The target is an 82-residue carrier domain-containing protein from Bowmanella, possibly one domain of a larger chain. Its site combines a largely hydrophobic helical face with neighbouring loops.

Target sequence: MDIQTKLTELLSNVLSRPATDFNADTRLLGEMPDFDSMALMLLLTEVSQSFSLEVQDAGFDSETFYSVATLTDFIKKAKANA

The starting binder was an antibody Fv, numbered here sequentially along each chain: VH: QVQLVQSGAEVKKPGASVKVSCKASGYTFTDYTINWVRQAPGQGLEWIGVIFPEFNFTWLDQKFKDRVTITVDKSTSTAYMELSSLRSEDTAVYYCARYDAEEPKLDYWGQGTLVTVSS VL: EIVLTQSPATLSLSPGERATLSCRASESLTDDDYKYLNWFQQKPGQPPKLLIHAASTLESGVPSRFSGSGSGTDFTLTISSLEPEDFAVYFCQQAKGIRLTFGGGTKVEIK

All structures and outcomes here were predicted, and none rests on a binding measurement.

Initially, heavy-chain Phe52, Phe55, Phe57 and Trp59 in CDR-H2 covered a patch including target Leu29, Leu40, Met41, Leu44 and Phe65. CDR-H3 met target Ser37 and Met38, with light-chain Ile98 alongside. Each variant was built on, and compared with, the best design so far: the baseline.

The first variant combined heavy-chain F52A, F55Y and Y99Q with light-chain I98N, and ranked far worse. It could not be placed reliably on the target. Heavy-chain Phe52 had covered target Ser37, Leu40 and Met41, and the changes together probably left too little nonpolar surface.

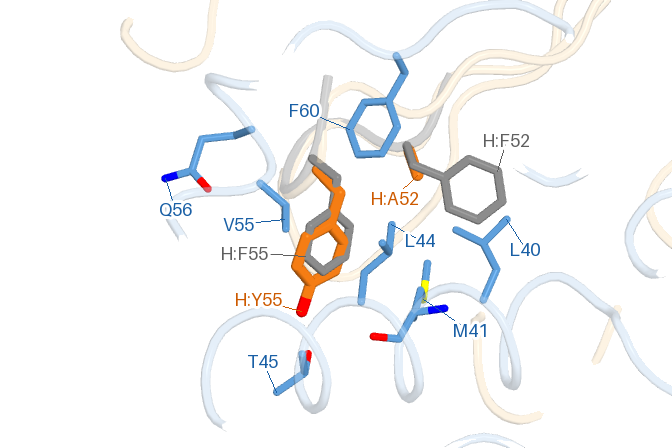
Heavy-chain F55Y and F52A, laid onto the baseline pose near target Leu40, Met41 and Leu44, with old side chains gray, new ones orange and target residues blue. Throughout, dashed lines are the polar contacts of just the one model drawn; the text follows the consensus of the predictions, so the two can differ.

Heavy-chain E54R with light-chain D31L, Y36R and I98V ranked better. In CDR-L1, previously disengaged positions joined in: Leu31 met target Pro33 and Asp34, and Arg36 formed a salt bridge with target Asp36. The smaller light-chain Val98 kept target Leu29 and Asp36 but released Ser37 and Leu40, while heavy-chain Arg54 only grazed target Gln56. Trading acidic residues for positive and nonpolar ones plausibly suited the acidic target loop. All four changes entered the baseline.

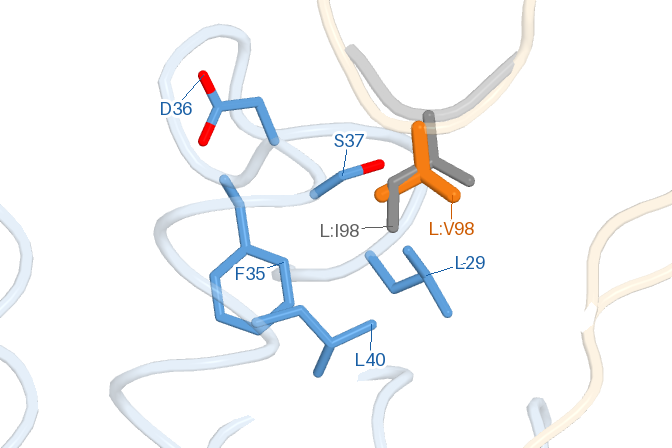
Light-chain I98V beside target Leu29, Asp36, Ser37 and Leu40.

Heavy-chain F52L, F55L, Y99F and A101P together ranked far worse. Leu52 retained only target Leu40, Leu55 lost target Val55, and Phe99 let go of target Ser37, although Pro101 reached target Met41. Leucine is hydrophobic too, but apparently covered this surface less well than a broad ring.

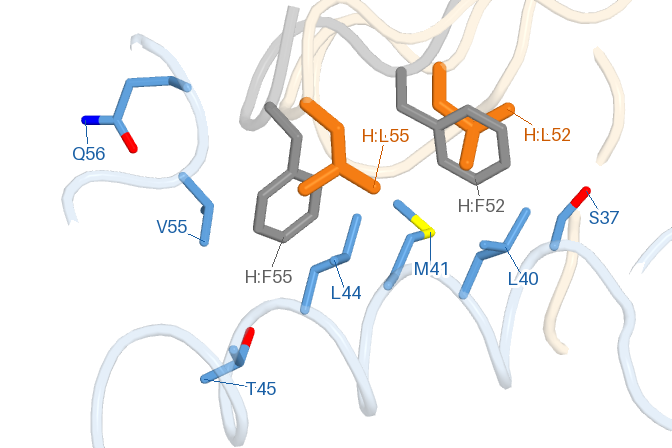
Heavy-chain F55L and F52L near target Leu40, Met41, Leu44 and Val55.

A variant carrying heavy-chain F52N, N56L and T58S plus light-chain V98L ranked far worse, with no dependable binding geometry. Heavy-chain positions 56 and 58 had been peripheral, so the likeliest cause was a polar asparagine replacing the ring against target Leu40 and Met41.

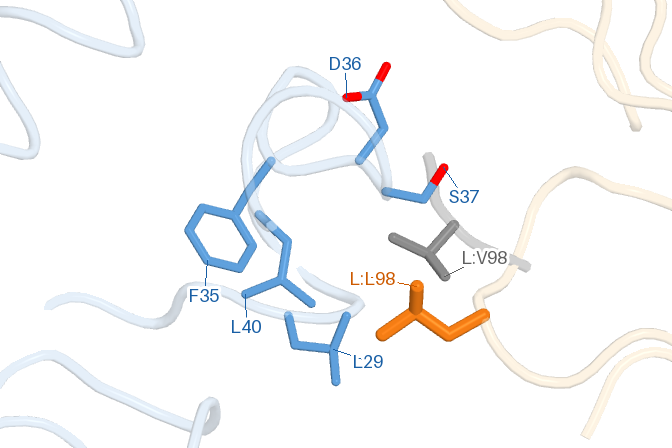
Light-chain V98L near target Leu29, Asp36 and Leu40.

Next came heavy-chain F52H, F55M and Y99S with light-chain L31W, which ranked far worse. The placement was too uncertain to read contacts from. Histidine is more polar than phenylalanine and methionine more flexible, so both may have fitted poorly around target Met41.

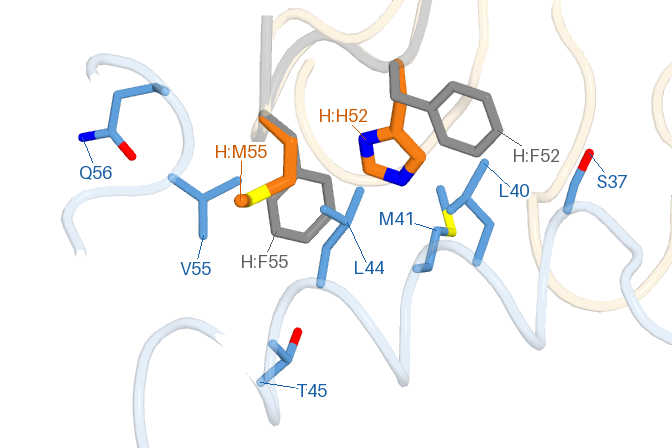
Heavy-chain F55M and F52H, laid onto the baseline pose near target Leu40, Met41 and Leu44.

Pairing heavy-chain N56S with light-chain V98I gave a variant that ranked worse. The restored isoleucine regained target Ser37 and Leu40, but heavy-chain Phe57 lost target Leu29, and Ser56 gave up a faint touch on target Gln56. The extra methyl group may have crowded the neighbouring ring, though the serine could also have been responsible.

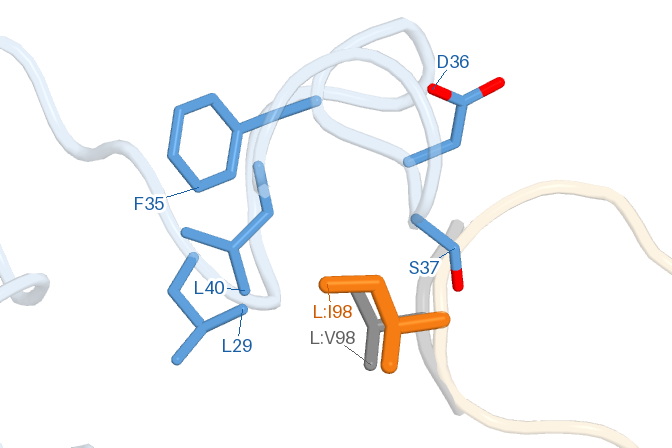
Light-chain V98I beside target Leu29, Ser37 and Leu40.

With heavy-chain D31E and Y99D, the design ranked far worse. Position 31 remained marginal, while Asp99 replaced the tyrosine's packing against target Ser37 with a hydrogen bond. Heavy-chain Phe55 gained target Thr45, but Ala101 and Glu102 both lost target Met38. The tyrosine may have been supporting CDR-H3, a role that a small acidic residue could not fill.

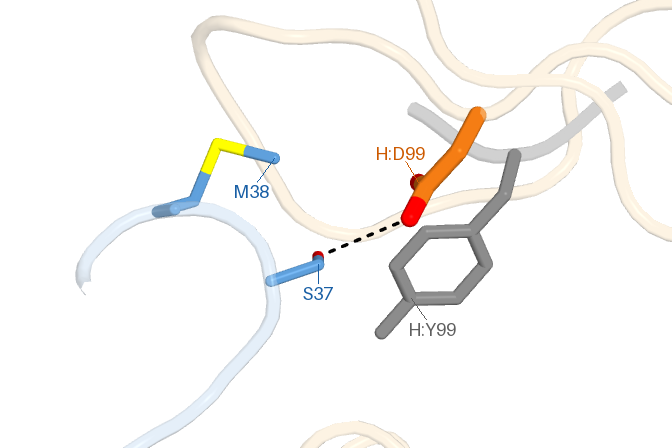
Heavy-chain Y99D beside target Ser37 and Met38.

The heavy-chain pair F55Y and F57M ranked far worse, and its position on the target was unresolved. Phe55 had lain against target Met41, Leu44 and Val55, and Phe57 against a stretch including target Leu29, Leu40, Phe60 and Phe65. Burying a hydroxyl, losing a ring, or both could explain the result.

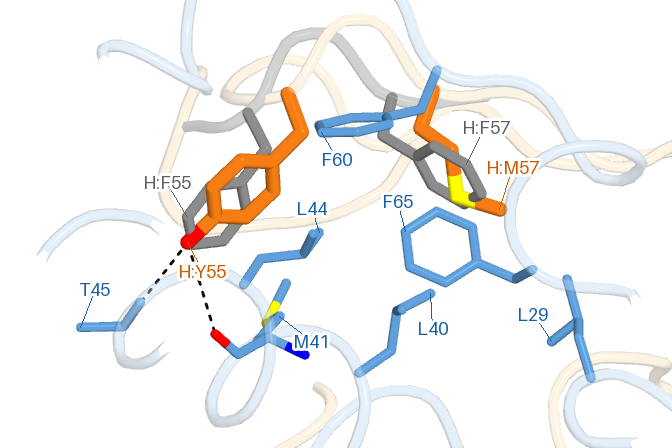
Heavy-chain F57M and F55Y near target Leu29, Leu40, Leu44, Phe60 and Phe65.

Heavy-chain D31S and F55N, together with light-chain K96T and V98I, ranked far worse. No trustworthy complex emerged. Light-chain Lys96 had rested against target Pro33, but the more suspect change was heavy-chain Asn55, a small amide where the target offered nonpolar side chains.

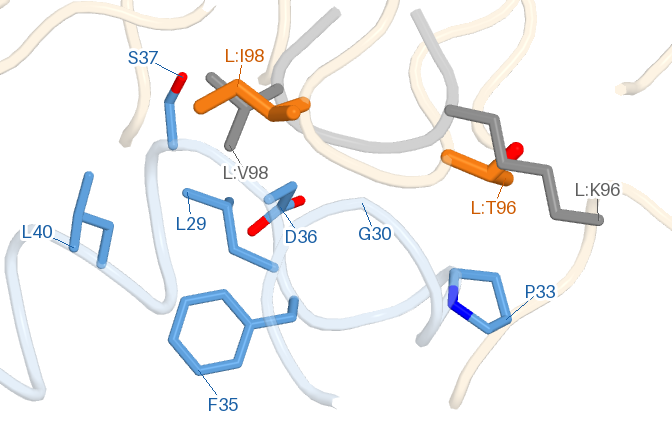
Light-chain V98I and K96T near target Leu29, Pro33 and Asp36.

The combination of heavy-chain Y32T, F55M and E102D with light-chain G97T ranked far worse, again without a reliable placement. It removed the ring over target Leu44, shortened the side chain meeting target Met38, and added bulk close to target Pro33. Any of these might have contributed.

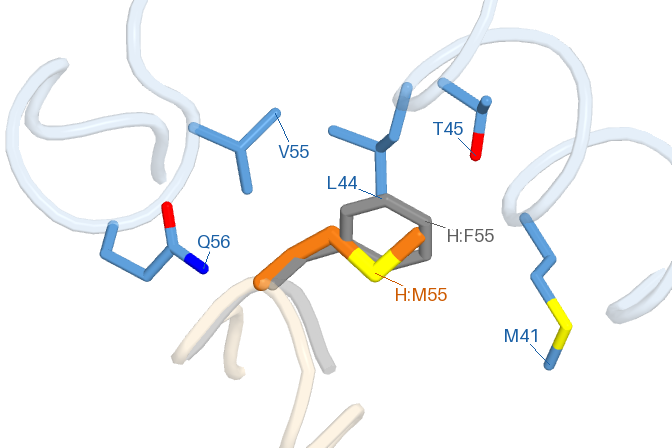
Heavy-chain F55M near target Met41, Leu44 and Val55.

Heavy-chain A101L and light-chain D32N yielded a variant that ranked better. Leu101 kept the alanine's contacts with target Ser37 and Met38 and extended to Met41, while light-chain position 32 stayed clear of the target. Heavy-chain Phe55 gained target Thr45, although heavy-chain Phe57 lost target Asp61 and Ser62, and light-chain Lys96 loosened from target Pro33. Fuller coverage of the methionines probably helped, but removing a negative charge may have too. Both changes were carried forward.

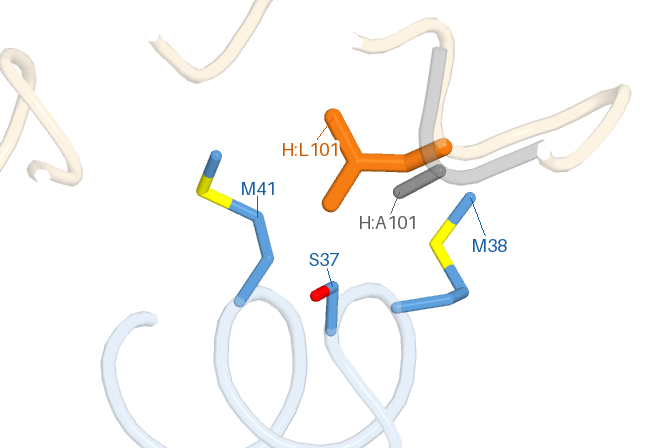
Heavy-chain A101L beside target Ser37, Met38 and Met41.

Against this new baseline, heavy-chain F52E, F55D and L101V with light-chain R36G ranked far worse. The docking was uncertain. Carboxylates are costly to bury and probably clashed chemically with target Leu40, Met41 and Leu44, while glycine could not pair with target Asp36.

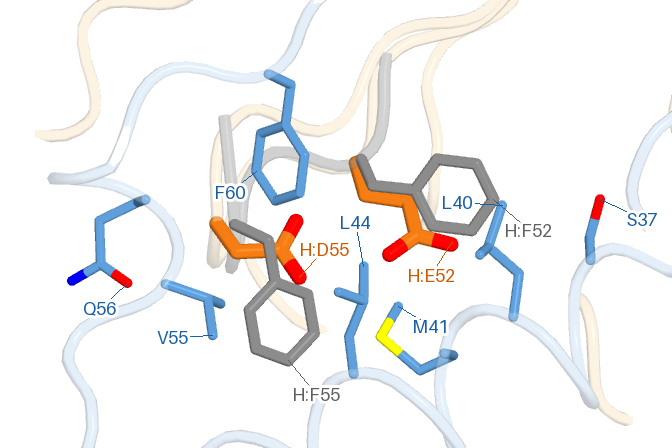
Heavy-chain F55D and F52E, laid onto the baseline pose near target Leu40, Met41 and Leu44.

Heavy-chain R54Y and L101G, joined by light-chain R36G and K96R, ranked far worse. Arg54, which by now lay against target Met41, gave way to a tyrosine hydrogen-bonded to target Gln56. Heavy-chain Gly101 only brushed target Met38. Light-chain Arg96 met target Pro33, but the salt bridge to target Asp36 vanished and the binder shifted.

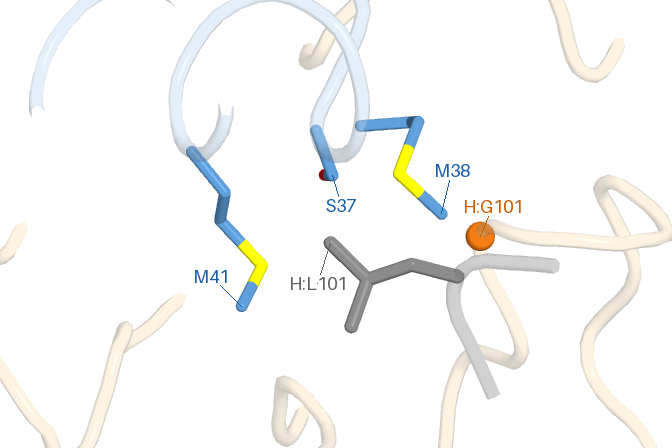
Heavy-chain L101G beside target Ser37, Met38 and Met41.

On their own, heavy-chain R54Y and L101G ranked worse. Both positions again lost target Met41, and a new backbone hydrogen bond between light-chain Gly97 and target Pro33 did not compensate. The milder drop suggested that the previous variant's light-chain changes had added a cost, most plausibly through the missing salt bridge.

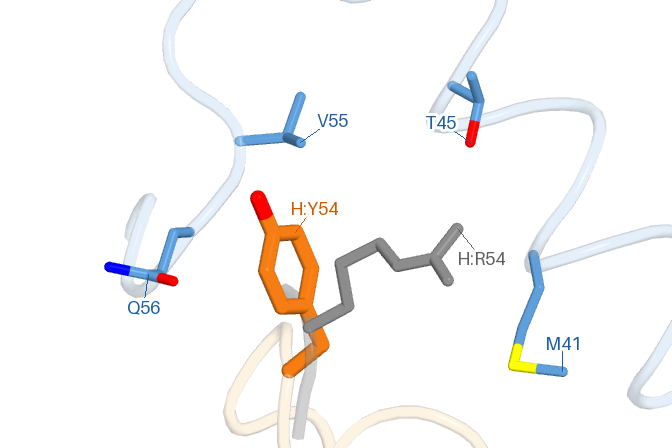
Heavy-chain R54Y near target Met41 and Gln56.

The variant with heavy-chain L101Y and light-chain K96L ranked better. Tyr101 met target Ser37, Met38 and Met41 as leucine had, but aromatic rings often pair well with methionine sulfur. Light-chain Leu96 settled against target Pro33, which lysine had only grazed, and the backbone hydrogen bond from light-chain Gly97 to that proline appeared here too. Either change could have driven the gain, and both joined the baseline.

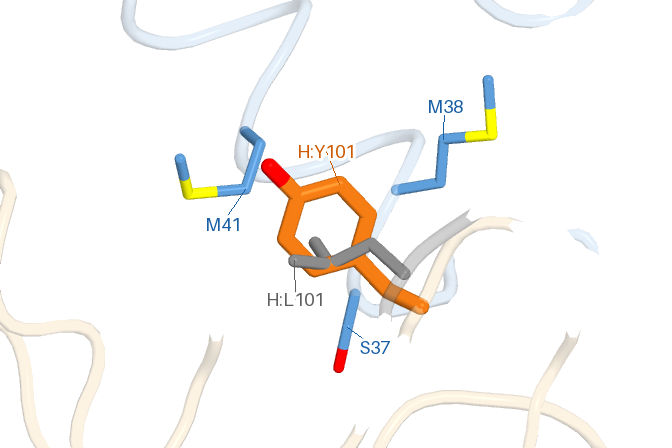
Heavy-chain L101Y beside target Ser37, Met38 and Met41.

Heavy-chain R54E with Y101V ranked worse. Val101 reached the same target residues as the tyrosine, with less surface to offer, while Glu54 left target Met41. Contacts rearranged along CDR-H2: some were gained, but Phe55 lost target Met41 and Phe57 lost target Leu29. Returning a negative charge to face an acidic target may also have hurt.

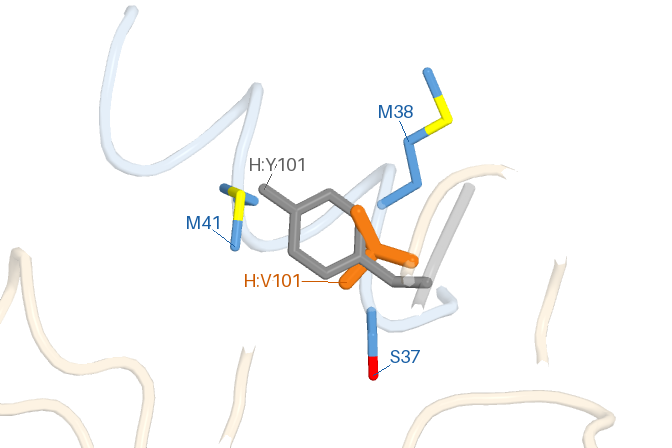
Heavy-chain Y101V beside target Ser37, Met38 and Met41.

Combining heavy-chain F55P and Y99R with light-chain R36F and G97A produced a design that ranked far worse and lacked a credible placement. Proline removed the ring over target Leu44 and may have distorted CDR-H2, while phenylalanine could not replace the salt bridge to target Asp36.

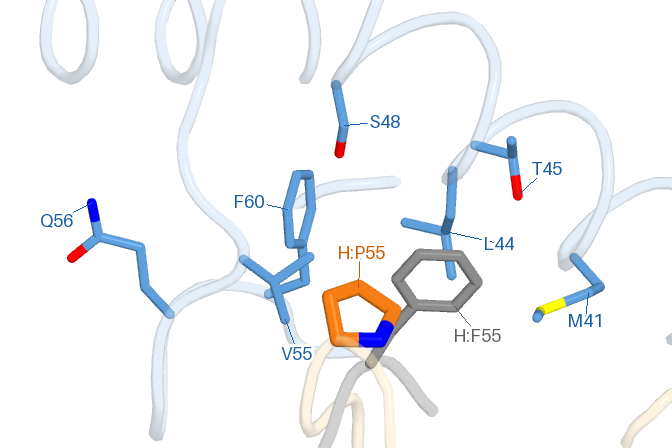
Heavy-chain F55P near target Met41, Leu44, Thr45 and Val55.

Heavy-chain Y101K and E102H ranked far worse. Both new side chains merely skimmed target Met38; position 101 lost target Ser37 and Met41, and heavy-chain Arg54 also lost that methionine. Positive charge apparently could not substitute for nonpolar coverage here.

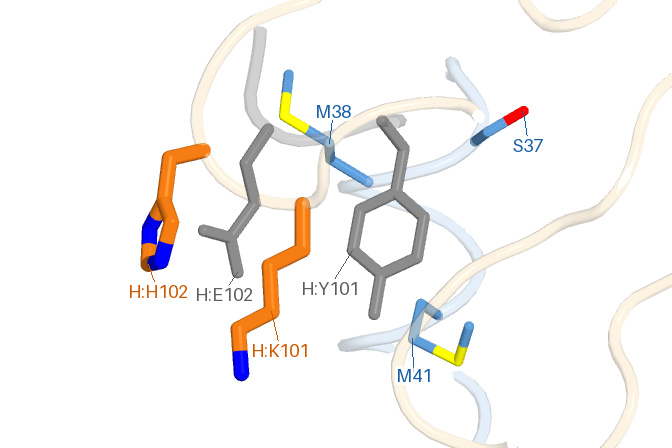
Heavy-chain Y101K and E102H beside target Ser37, Met38 and Met41.

The best design overall carried heavy-chain E54R and A101Y with light-chain D31L, D32N, Y36R, K96L and I98V. It ranked far better than the start, and its interface was predicted with confidence.

Final sequence: VH: QVQLVQSGAEVKKPGASVKVSCKASGYTFTDYTINWVRQAPGQGLEWIGVIFPRFNFTWLDQKFKDRVTITVDKSTSTAYMELSSLRSEDTAVYYCARYDYEEPKLDYWGQGTLVTVSS VL: EIVLTQSPATLSLSPGERATLSCRASESLTLNDYKRLNWFQQKPGQPPKLLIHAASTLESGVPSRFSGSGSGTDFTLTISSLEPEDFAVYFCQQALGVRLTFGGGTKVEIK

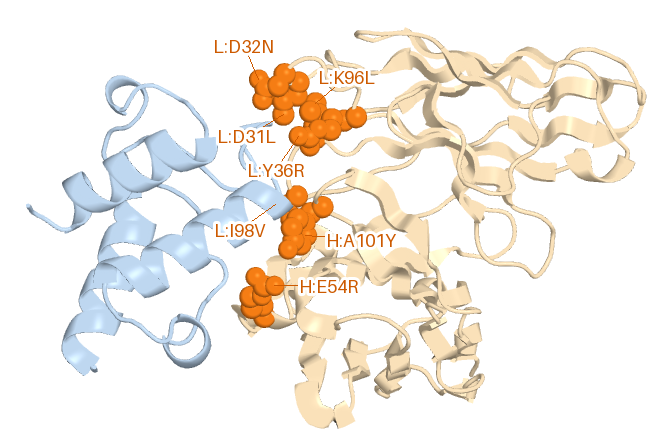
The final complex, with the target pale blue, the binder pale orange and side chains differing from the start as orange spheres.

For this target, the predictions favored an aromatic core: heavy-chain Phe52, Phe55 and Phe57 over target Leu40, Met41, Leu44 and Phe65, with the untested heavy-chain Trp59 beside target Leu29. In CDR-H3 they favored Tyr99 at target Ser37, Glu102 at target Met38, and a large, uncharged residue at position 101, such as tyrosine or leucine, spanning both target methionines. Heavy-chain Arg54 added coverage of target Met41.

Along the acidic target loop, the favored light-chain residues were Arg36 opposite target Asp36, leucines at 31 and 96 near target Asp34 and Pro33, Gly97 with its backbone hydrogen bond, and a compact Val98.

Changes always came in groups, so these preferences remain inferences. Still, the predictions argued against replacing the CDR-H2 phenylalanines, putting glycine or lysine at heavy-chain 101, giving up the salt bridge, or trading broad nonpolar packing for an isolated hydrogen bond.